# Reading side-chain swaps in a phosphoesterase minibinder

The target is a phosphoesterase from Planctomycetia.

Target sequence: MKLGILSDTHGNIENTKRAMDIFRLHGVSEIIHCGDVGSAEVVKILAEIPCHFVFGNTDMPGTIRKAVLEAGQTCWDYLGTIEREGSQIAFLHGHDWRTLEELVQSGRFQLICTGHTHEFHWMIHGETKLLNPGALHRTAAPSVAILKLPELQVELERV

Starting binder: NPMTPEELRARAAELERRVDELMAEVRADPGAKHAKFTMSLAQQAKRQAEKVRADPDGDMADLVENMLEDVKRFLERARRARQ

The predicted pose of the binder on its target:
């Protein structure tokens, strides 16, 4: 299966729509948004595919939670965890390095998805993979990631 | 009082200096349990500091200060781990 991973949309409608088109083209069946959503309209655009949300450091939690629930999607507040095709996957915004380090140290997750830094990043630490899909706003190179399971193979897509 | 562009640039420069110290500590003990993870976070923080220093956007002040706090905490731990 394929997961679409994006972050730091900051209310950028145009780039969110472009990202959604990329996800549909690649046959993405589920989306993870790693925070700094920025507006309810971003939620509505992404909600055509099953989608998971966490809060970033710039989000207004009550506003974002309401939009996610109204769209029939899943809001995890600050830390989400799912299991797909044998992989334990955590996702959080990543602005709290202590929480992120604790998740890595736990050894419980094959993949941890973050945002916050606005930079694509892919790293292997032991058996844990760390992914940042980049940002859709405040960047010269807007990007999303497509993750293929069960292989845990990542593809960077420029938006 | 919001931070001026010059003040934010100075804070971003401070972040770069602290990141360089952290990277040096990590390189001095590459066998430490979390060396590769800590280096990755440090490199990301450095790239953000460089961007803010080049184009100081007031909206980035909280990011810079949060990263400074984290880098200082990690630096202290890296020094203890080498004892």
């Amino acid at each position: 299966m394929k997961l679409g991973i994006l972050s730091d949309t900051h209310g950028n409608i145009e780039n969110t729509k472009r990202a959604m088109d990329i996800f549909r083209l690649h046959g993405v069946s589920e989306i993870i948004h790693c925070g700094d959503v920025g507006s309810a309209e971003v939620v509505k655009i992404l909600a055509e595919i099953p989608c998971h949300f966490v809060f970033g450091n710039t989000d207004m939690p009550g506003t974002i939670r309401k939009a996610v629930l109204e769209a029939g999607q899943t809001c995890w507040d600050y830390l989400g965890t799912i299991e797909r095709e044998g992989s334990q996957i955590a996702f959080l915004h990543g602005h709290d390095w202590r929480t992120l380090e604790e998740l890595v140290q736990s050894g419980r997750f094959q993949l941890i998805c973050t945002g916050h830094t606005h930079e694509f990043h892919w790293m292997i630490h032991g058996e844990t993979k760390l992914l940042n899909p980049g940002a859709l706003h405040r960047t010269a190179a807007p990007s999303v990631a497509i993750l293929k399971l069960p292989e845990l193979q990542v593809e960077l897509e420029r938006v | 009082n919001p931070m001026t562009p010059e003040e934010l640039r100075a804070r971003a420069a401070e972040l770069e200096r602290r990141v360089d110290e952290l990277m040096a500590e990590v390189r001095a003990d590459p066998g430490a349990k979390h060396a590769k993870f800590t280096m990755s976070l440090a490199q990301q923080a450095k790239r953000q500091a460089e961007k803010v220093r080049a184009d100081p956007d007031g909206d980035m002040a909280d990011l810079v200060e949060n990263m400074l706090e984290d880098v200082k905490r990690f630096l202290e731990r890296a020094r203890r781990a080498r004892q």

All structures and outcomes here are computed, and none is measured.

## 1. Mutant Q44E/V71N

What does Q44E/V71N do to the starting binder, our first template?

Result: Predicted affinity decreases. In the template, Q44 hydrogen-bonds to target T117 and V71 rests against target W97. The mutant cannot be placed reliably, perhaps because these snug sites resist added charge or polarity.

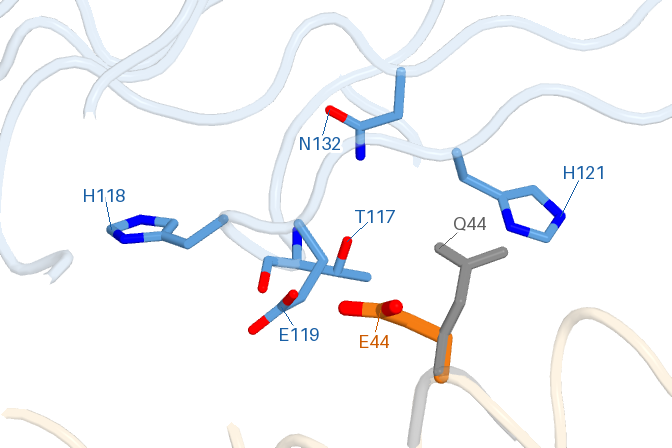
Q44E overlaid on the template pose near target T117 and H121, with the old side chain gray, the new one orange and target residues blue. Each close-up shows one of several predicted models, with close polar atoms joined by dashes; the text counts only contacts that most of the models share.

## 2. Mutant L41G/D59E

How does L41G/D59E compare with the template?

Result: Predicted affinity falls, and no dependable pose emerges. Glycine removes the side chain touching target W97 and may loosen helix 2. Glutamate keeps the charge that pairs with target R138 but lengthens its reach.

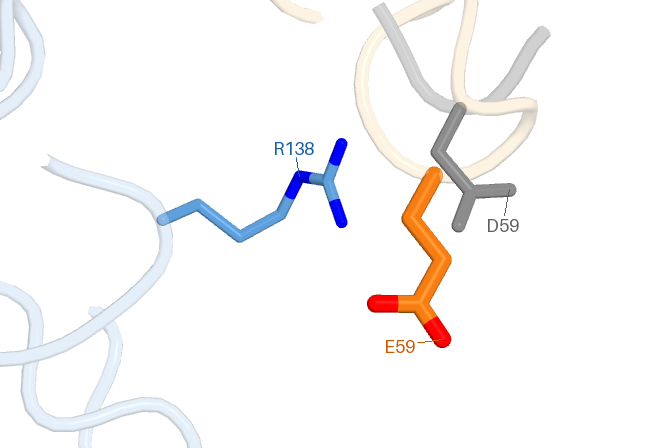
D59E beside target R138.

## 3. Mutant F37Y/A42R/F74Y

What follows from F37Y/A42R/F74Y?

Result: The swaps lower predicted affinity and leave the pose uncertain. Binder F37 lies against target L100, V104 and L130, and F74 against target W97. Added hydroxyls or a bulky R42 may fit poorly around these largely nonpolar contacts.

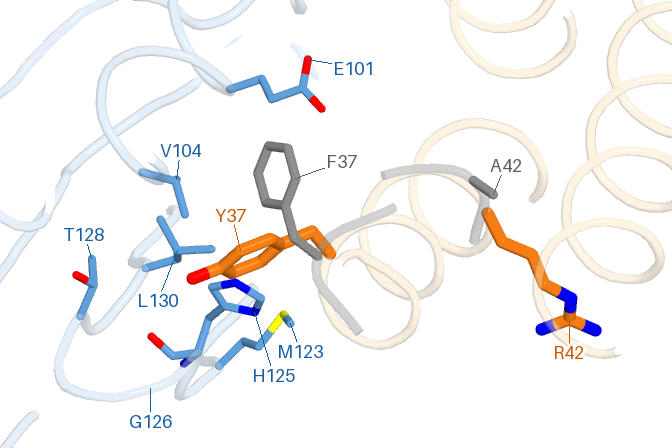
F37Y/A42R overlaid on the template pose near target E101, V104 and H125.

## 4. Mutant F37L/Q44H/F74M

How does F37L/Q44H/F74M fare?

Result: Predicted affinity decreases, with no trustworthy placement. Positions 37 and 74 stay hydrophobic but lose their flat rings, while histidine may not reproduce Q44's bond to target T117.

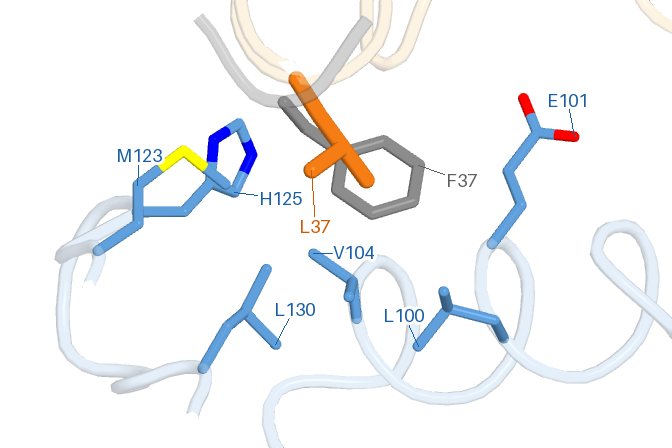
F37L near target L100, V104 and L130.

## 5. Mutant S40D/L41Q

What does S40D/L41Q do on helix 2?

Result: Predicted affinity increases greatly, and this mutant becomes the template. Binder S40 hydrogen-bonded to target H121, whereas D40 bonds to both H121 and H125, plausibly because a carboxylate offers two acceptor oxygens. Q41 keeps leucine's contact with target W97, and binder H34 gains a bond to target E101. Neither swap is tested alone.

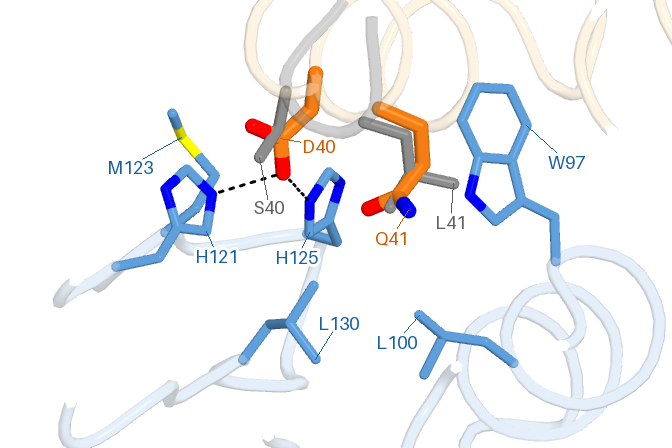
S40D/L41Q near target W97, H121 and H125.

## 6. Mutant K36R/N66S/R73E

What is the effect of K36R/N66S/R73E?

Result: Predicted affinity rises, so all three swaps carry forward. Where binder N66 only touched target H116, the smaller S66 hydrogen-bonds to it and to the H95 backbone. R36 preserves lysine's bond to the target I124 backbone, and E73 removes a positive charge beside target R98. The credit cannot be divided.

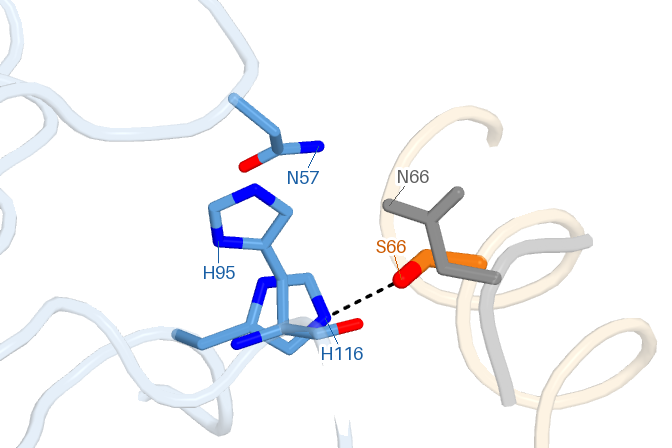
N66S near target N57, H95 and H116.

## 7. Mutant E16L/A32S/D70N/E73R

How does the template respond to E16L/A32S/D70N/E73R?

Result: An increase in predicted affinity makes this the new template. Binder D70 sat near the like-charged target D96. Neutral N70 avoids that repulsion and bonds to the target backbone at H95 and W97, which may explain the gain. It comes despite R73 restoring a positive charge near target R98. Positions 16 and 32 make no lasting target contact.

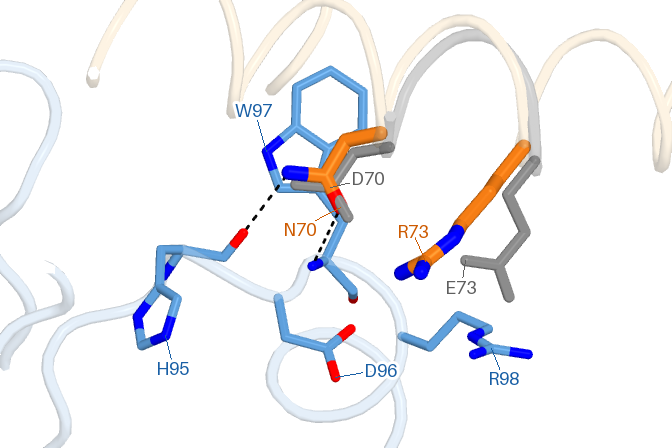
D70N/E73R near target H95, D96, W97 and R98.

## 8. Mutant F37L/F74I

What happens with F37L/F74I?

Result: Predicted affinity decreases. Binder L37 keeps most of phenylalanine's neighbours but loses target W97, while I74 keeps W97 but loses target R98 and E101. The aliphatic side chains seem to cover less of this helix than the rings do.

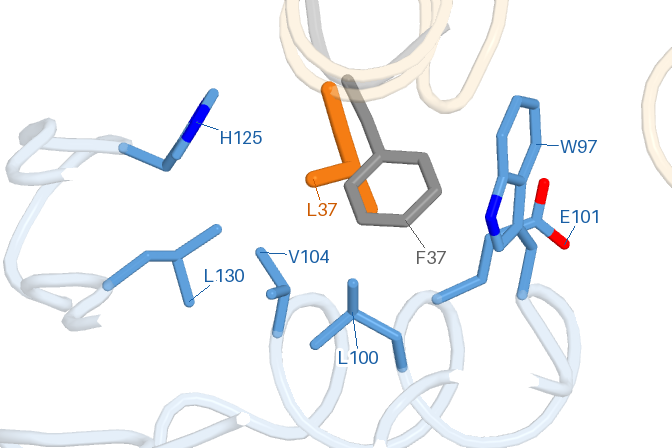
F37L near target W97, L100 and V104.

## 9. Mutant F37R/N70Y/F74H

Where does F37R/N70Y/F74H leave the binder?

Result: Predicted affinity drops sharply, and the pose shifts. Binder R37 leaves the hydrophobic patch for target Q105, Y70 lacks asparagine's backbone bonds, and H74 only grazes target E101 and Q105. Several anchors apparently give way together.

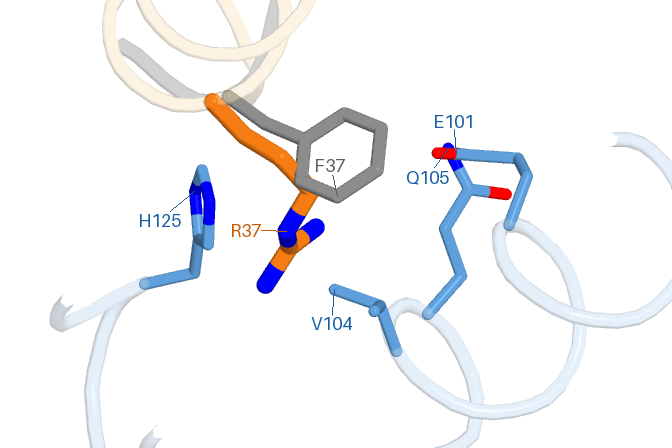
F37R near target V104 and Q105, with the template overlaid on the new pose.

## 10. Mutant L63I/F74N/R77L

What does L63I/F74N/R77L do on helix 3?

Result: Predicted affinity decreases greatly, and no reliable pose is found. Asparagine removes the ring against target W97, and L77 cannot form arginine's salt bridge to target E101. Isoleucine also reshapes the side chain facing target H116 and T117.

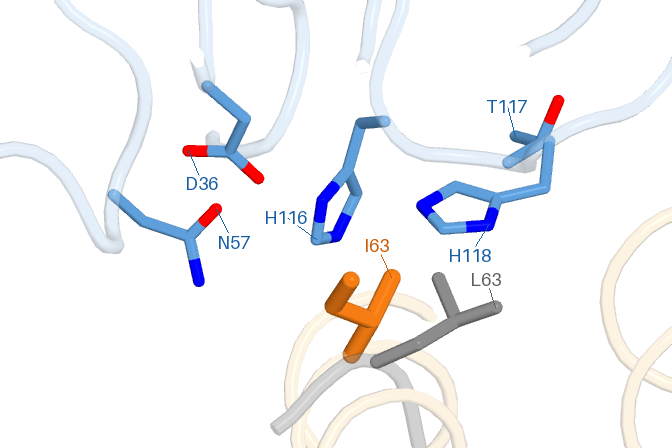
L63I overlaid on the template pose near target H116 and T117.

## 11. Mutant D40N/Q41L/S66N

How does D40N/Q41L/S66N compare?

Result: The loss in predicted affinity is large, and the placement is uncertain. Positions 41 and 66 revert to their starting residues, probably costing serine's bonds to target H95 and H116. N40 resembles aspartate but lacks its charge, which may matter between target H121 and H125.

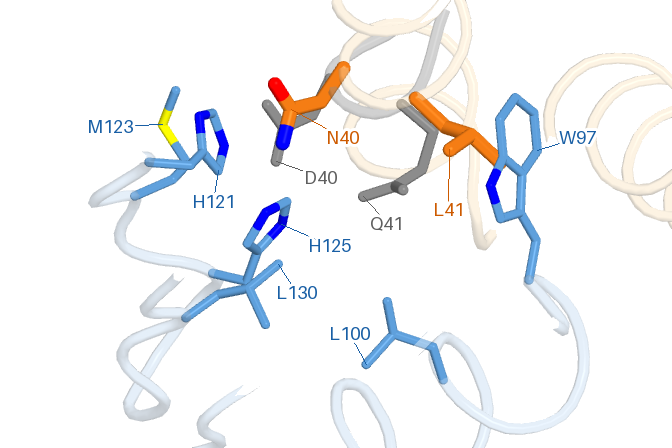
D40N/Q41L overlaid on the template pose near target W97, H121 and H125.

## 12. Mutant F37N/F74Q

What comes of F37N/F74Q?

Result: Predicted affinity falls steeply, with no convincing pose. Both binder phenylalanines pressed against target W97 and E101, and polar amides probably cannot replace their broad nonpolar faces.

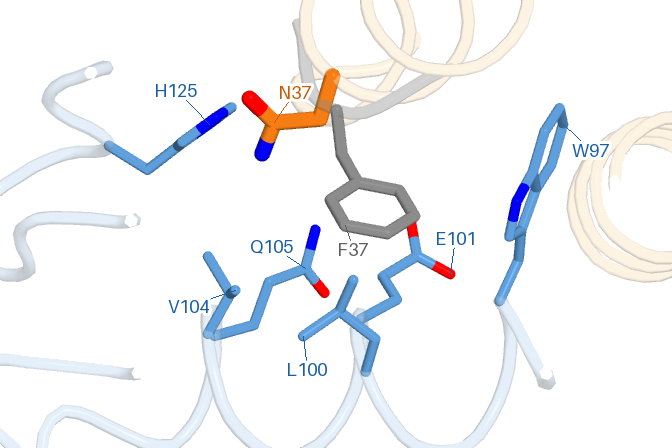
F37N overlaid on the template pose near target W97, L100 and V104.

## 13. Mutant D40F/N70D/R77L

How does D40F/N70D/R77L perform?

Result: A large decrease in predicted affinity follows. Binder F40 touches target H121 and M123 but cannot make aspartate's hydrogen bonds. D70 trades two backbone bonds for one to target H116, and L77 loses the salt bridge to target E101. Packing apparently does not make up for the lost polar pairings.

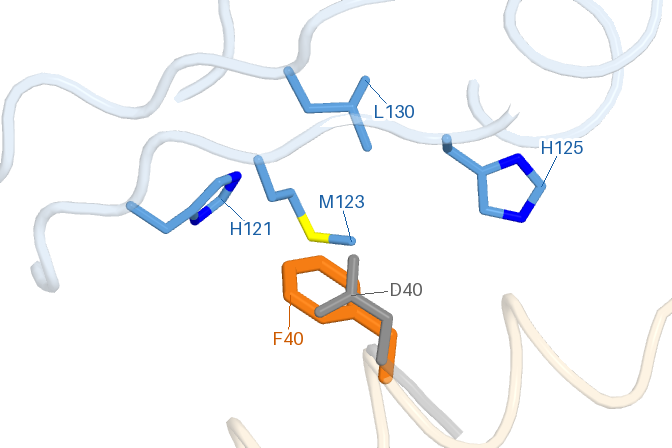
D40F near target H121, M123 and H125.

## 14. Mutant F37V/R73K/R77S

What does F37V/R73K/R77S change?

Result: Predicted affinity is much lower. The short binder V37 no longer reaches target W97 or L100, and S77 gives up the salt bridge to target E101. K73 avoids arginine's close approach to target R98, but any benefit seems outweighed.

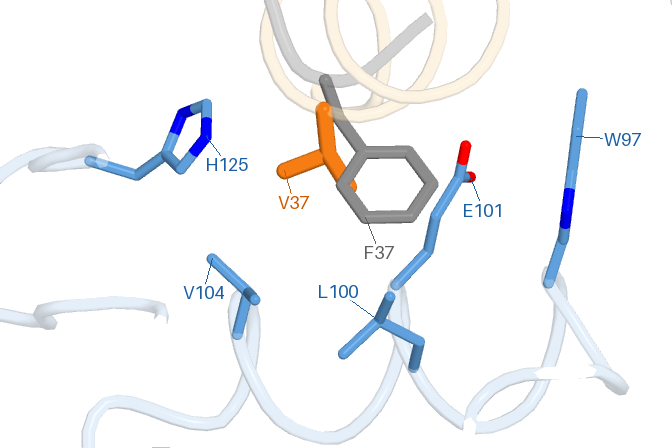
F37V near target W97, L100 and V104.

## 15. Mutant L22M/R36E/D57E/R77M

What is the outcome of L22M/R36E/D57E/R77M?

Result: Predicted affinity decreases markedly. Binder E36 cannot donate arginine's bond to the target I124 backbone, M77 loses target E101, and E57 loses a faint contact with target R138. M22 settles against target W97, but binder F37 and F74 both lose that ring, probably a poor exchange.

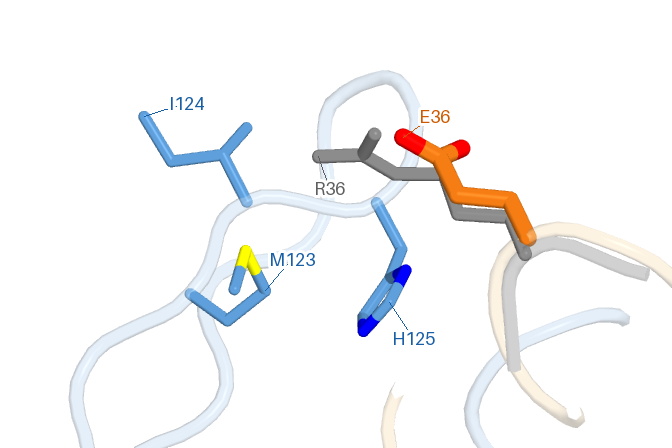
R36E near target M123, I124 and H125.

## 16. Mutant D62Q/N70T

How does D62Q/N70T affect the template?

Result: Predicted affinity drops substantially. Binder T70 still touches target W97 but loses both backbone bonds, perhaps because threonine lacks the reach of asparagine's amide. Q62 only brushes target T58, which D62 lay against, so either swap may contribute.

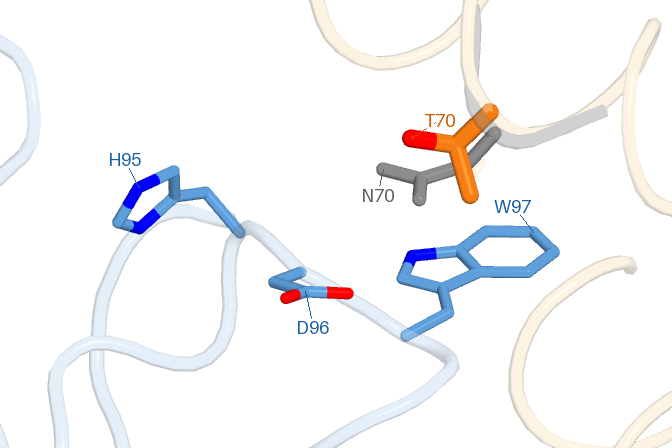
N70T near target H95, D96 and W97.

## 17. Mutant H34W/D40Q/Q41S/N70K

What results from H34W/D40Q/Q41S/N70K?

Result: Predicted affinity decreases greatly, and the binder cannot be positioned with confidence. The swaps replace hydrogen-bond partners of target E101, H121, H125 and the H95 and W97 backbone, and shorten a side chain touching W97. No single cause can be picked out.

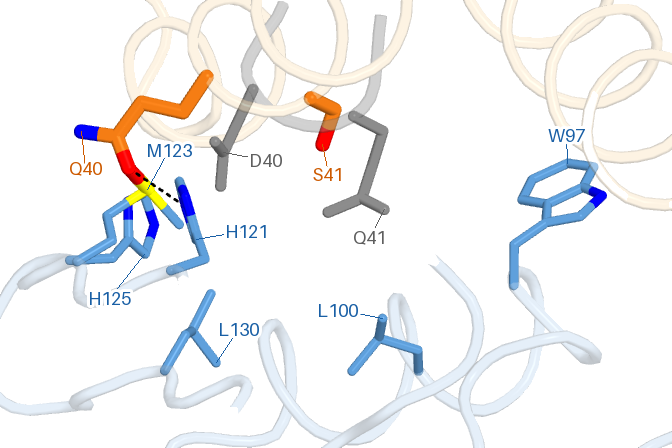
D40Q/Q41S overlaid on the template pose near target W97, H121 and H125.

## What this target wants

The best design is mutant 7, which differs from the start by E16L/A32S/K36R/S40D/L41Q/N66S/D70N. Its interface is modelled with confidence, and its predicted affinity is far higher than the starting binder's.

Final binder: NPMTPEELRARAAELLRRVDELMAEVRADPGSKHARFTMDQAQQAKRQAEKVRADPDGDMADLVESMLENVKRFLERARRARQ

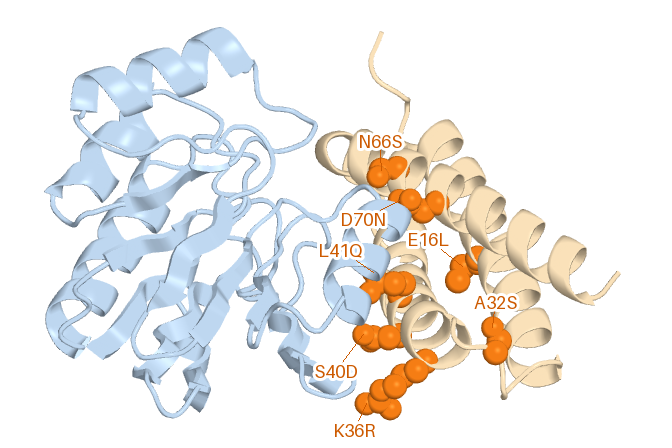
The final complex, with the target pale blue, the binder pale orange and the side chains changed from the start as orange spheres.

The predictions favor phenylalanines at binder positions 37 and 74, covering the target helix around W97 and E101, with Q41 and V71 also against W97. Around them they favor well-matched polar groups: aspartate at 40 between target H121 and H125, a small hydroxyl at 66 beside target H116, and a neutral amide at 70 for the target H95 and W97 backbone. Arginine suits both position 36, facing the target I124 backbone, and position 77, facing target E101.

They disfavor replacing the two phenylalanines, even with other hydrophobic residues, removing the charge at 40 or 77, or putting an acid at 36 or 70. Because every mutant combines swaps, each preference is an inference.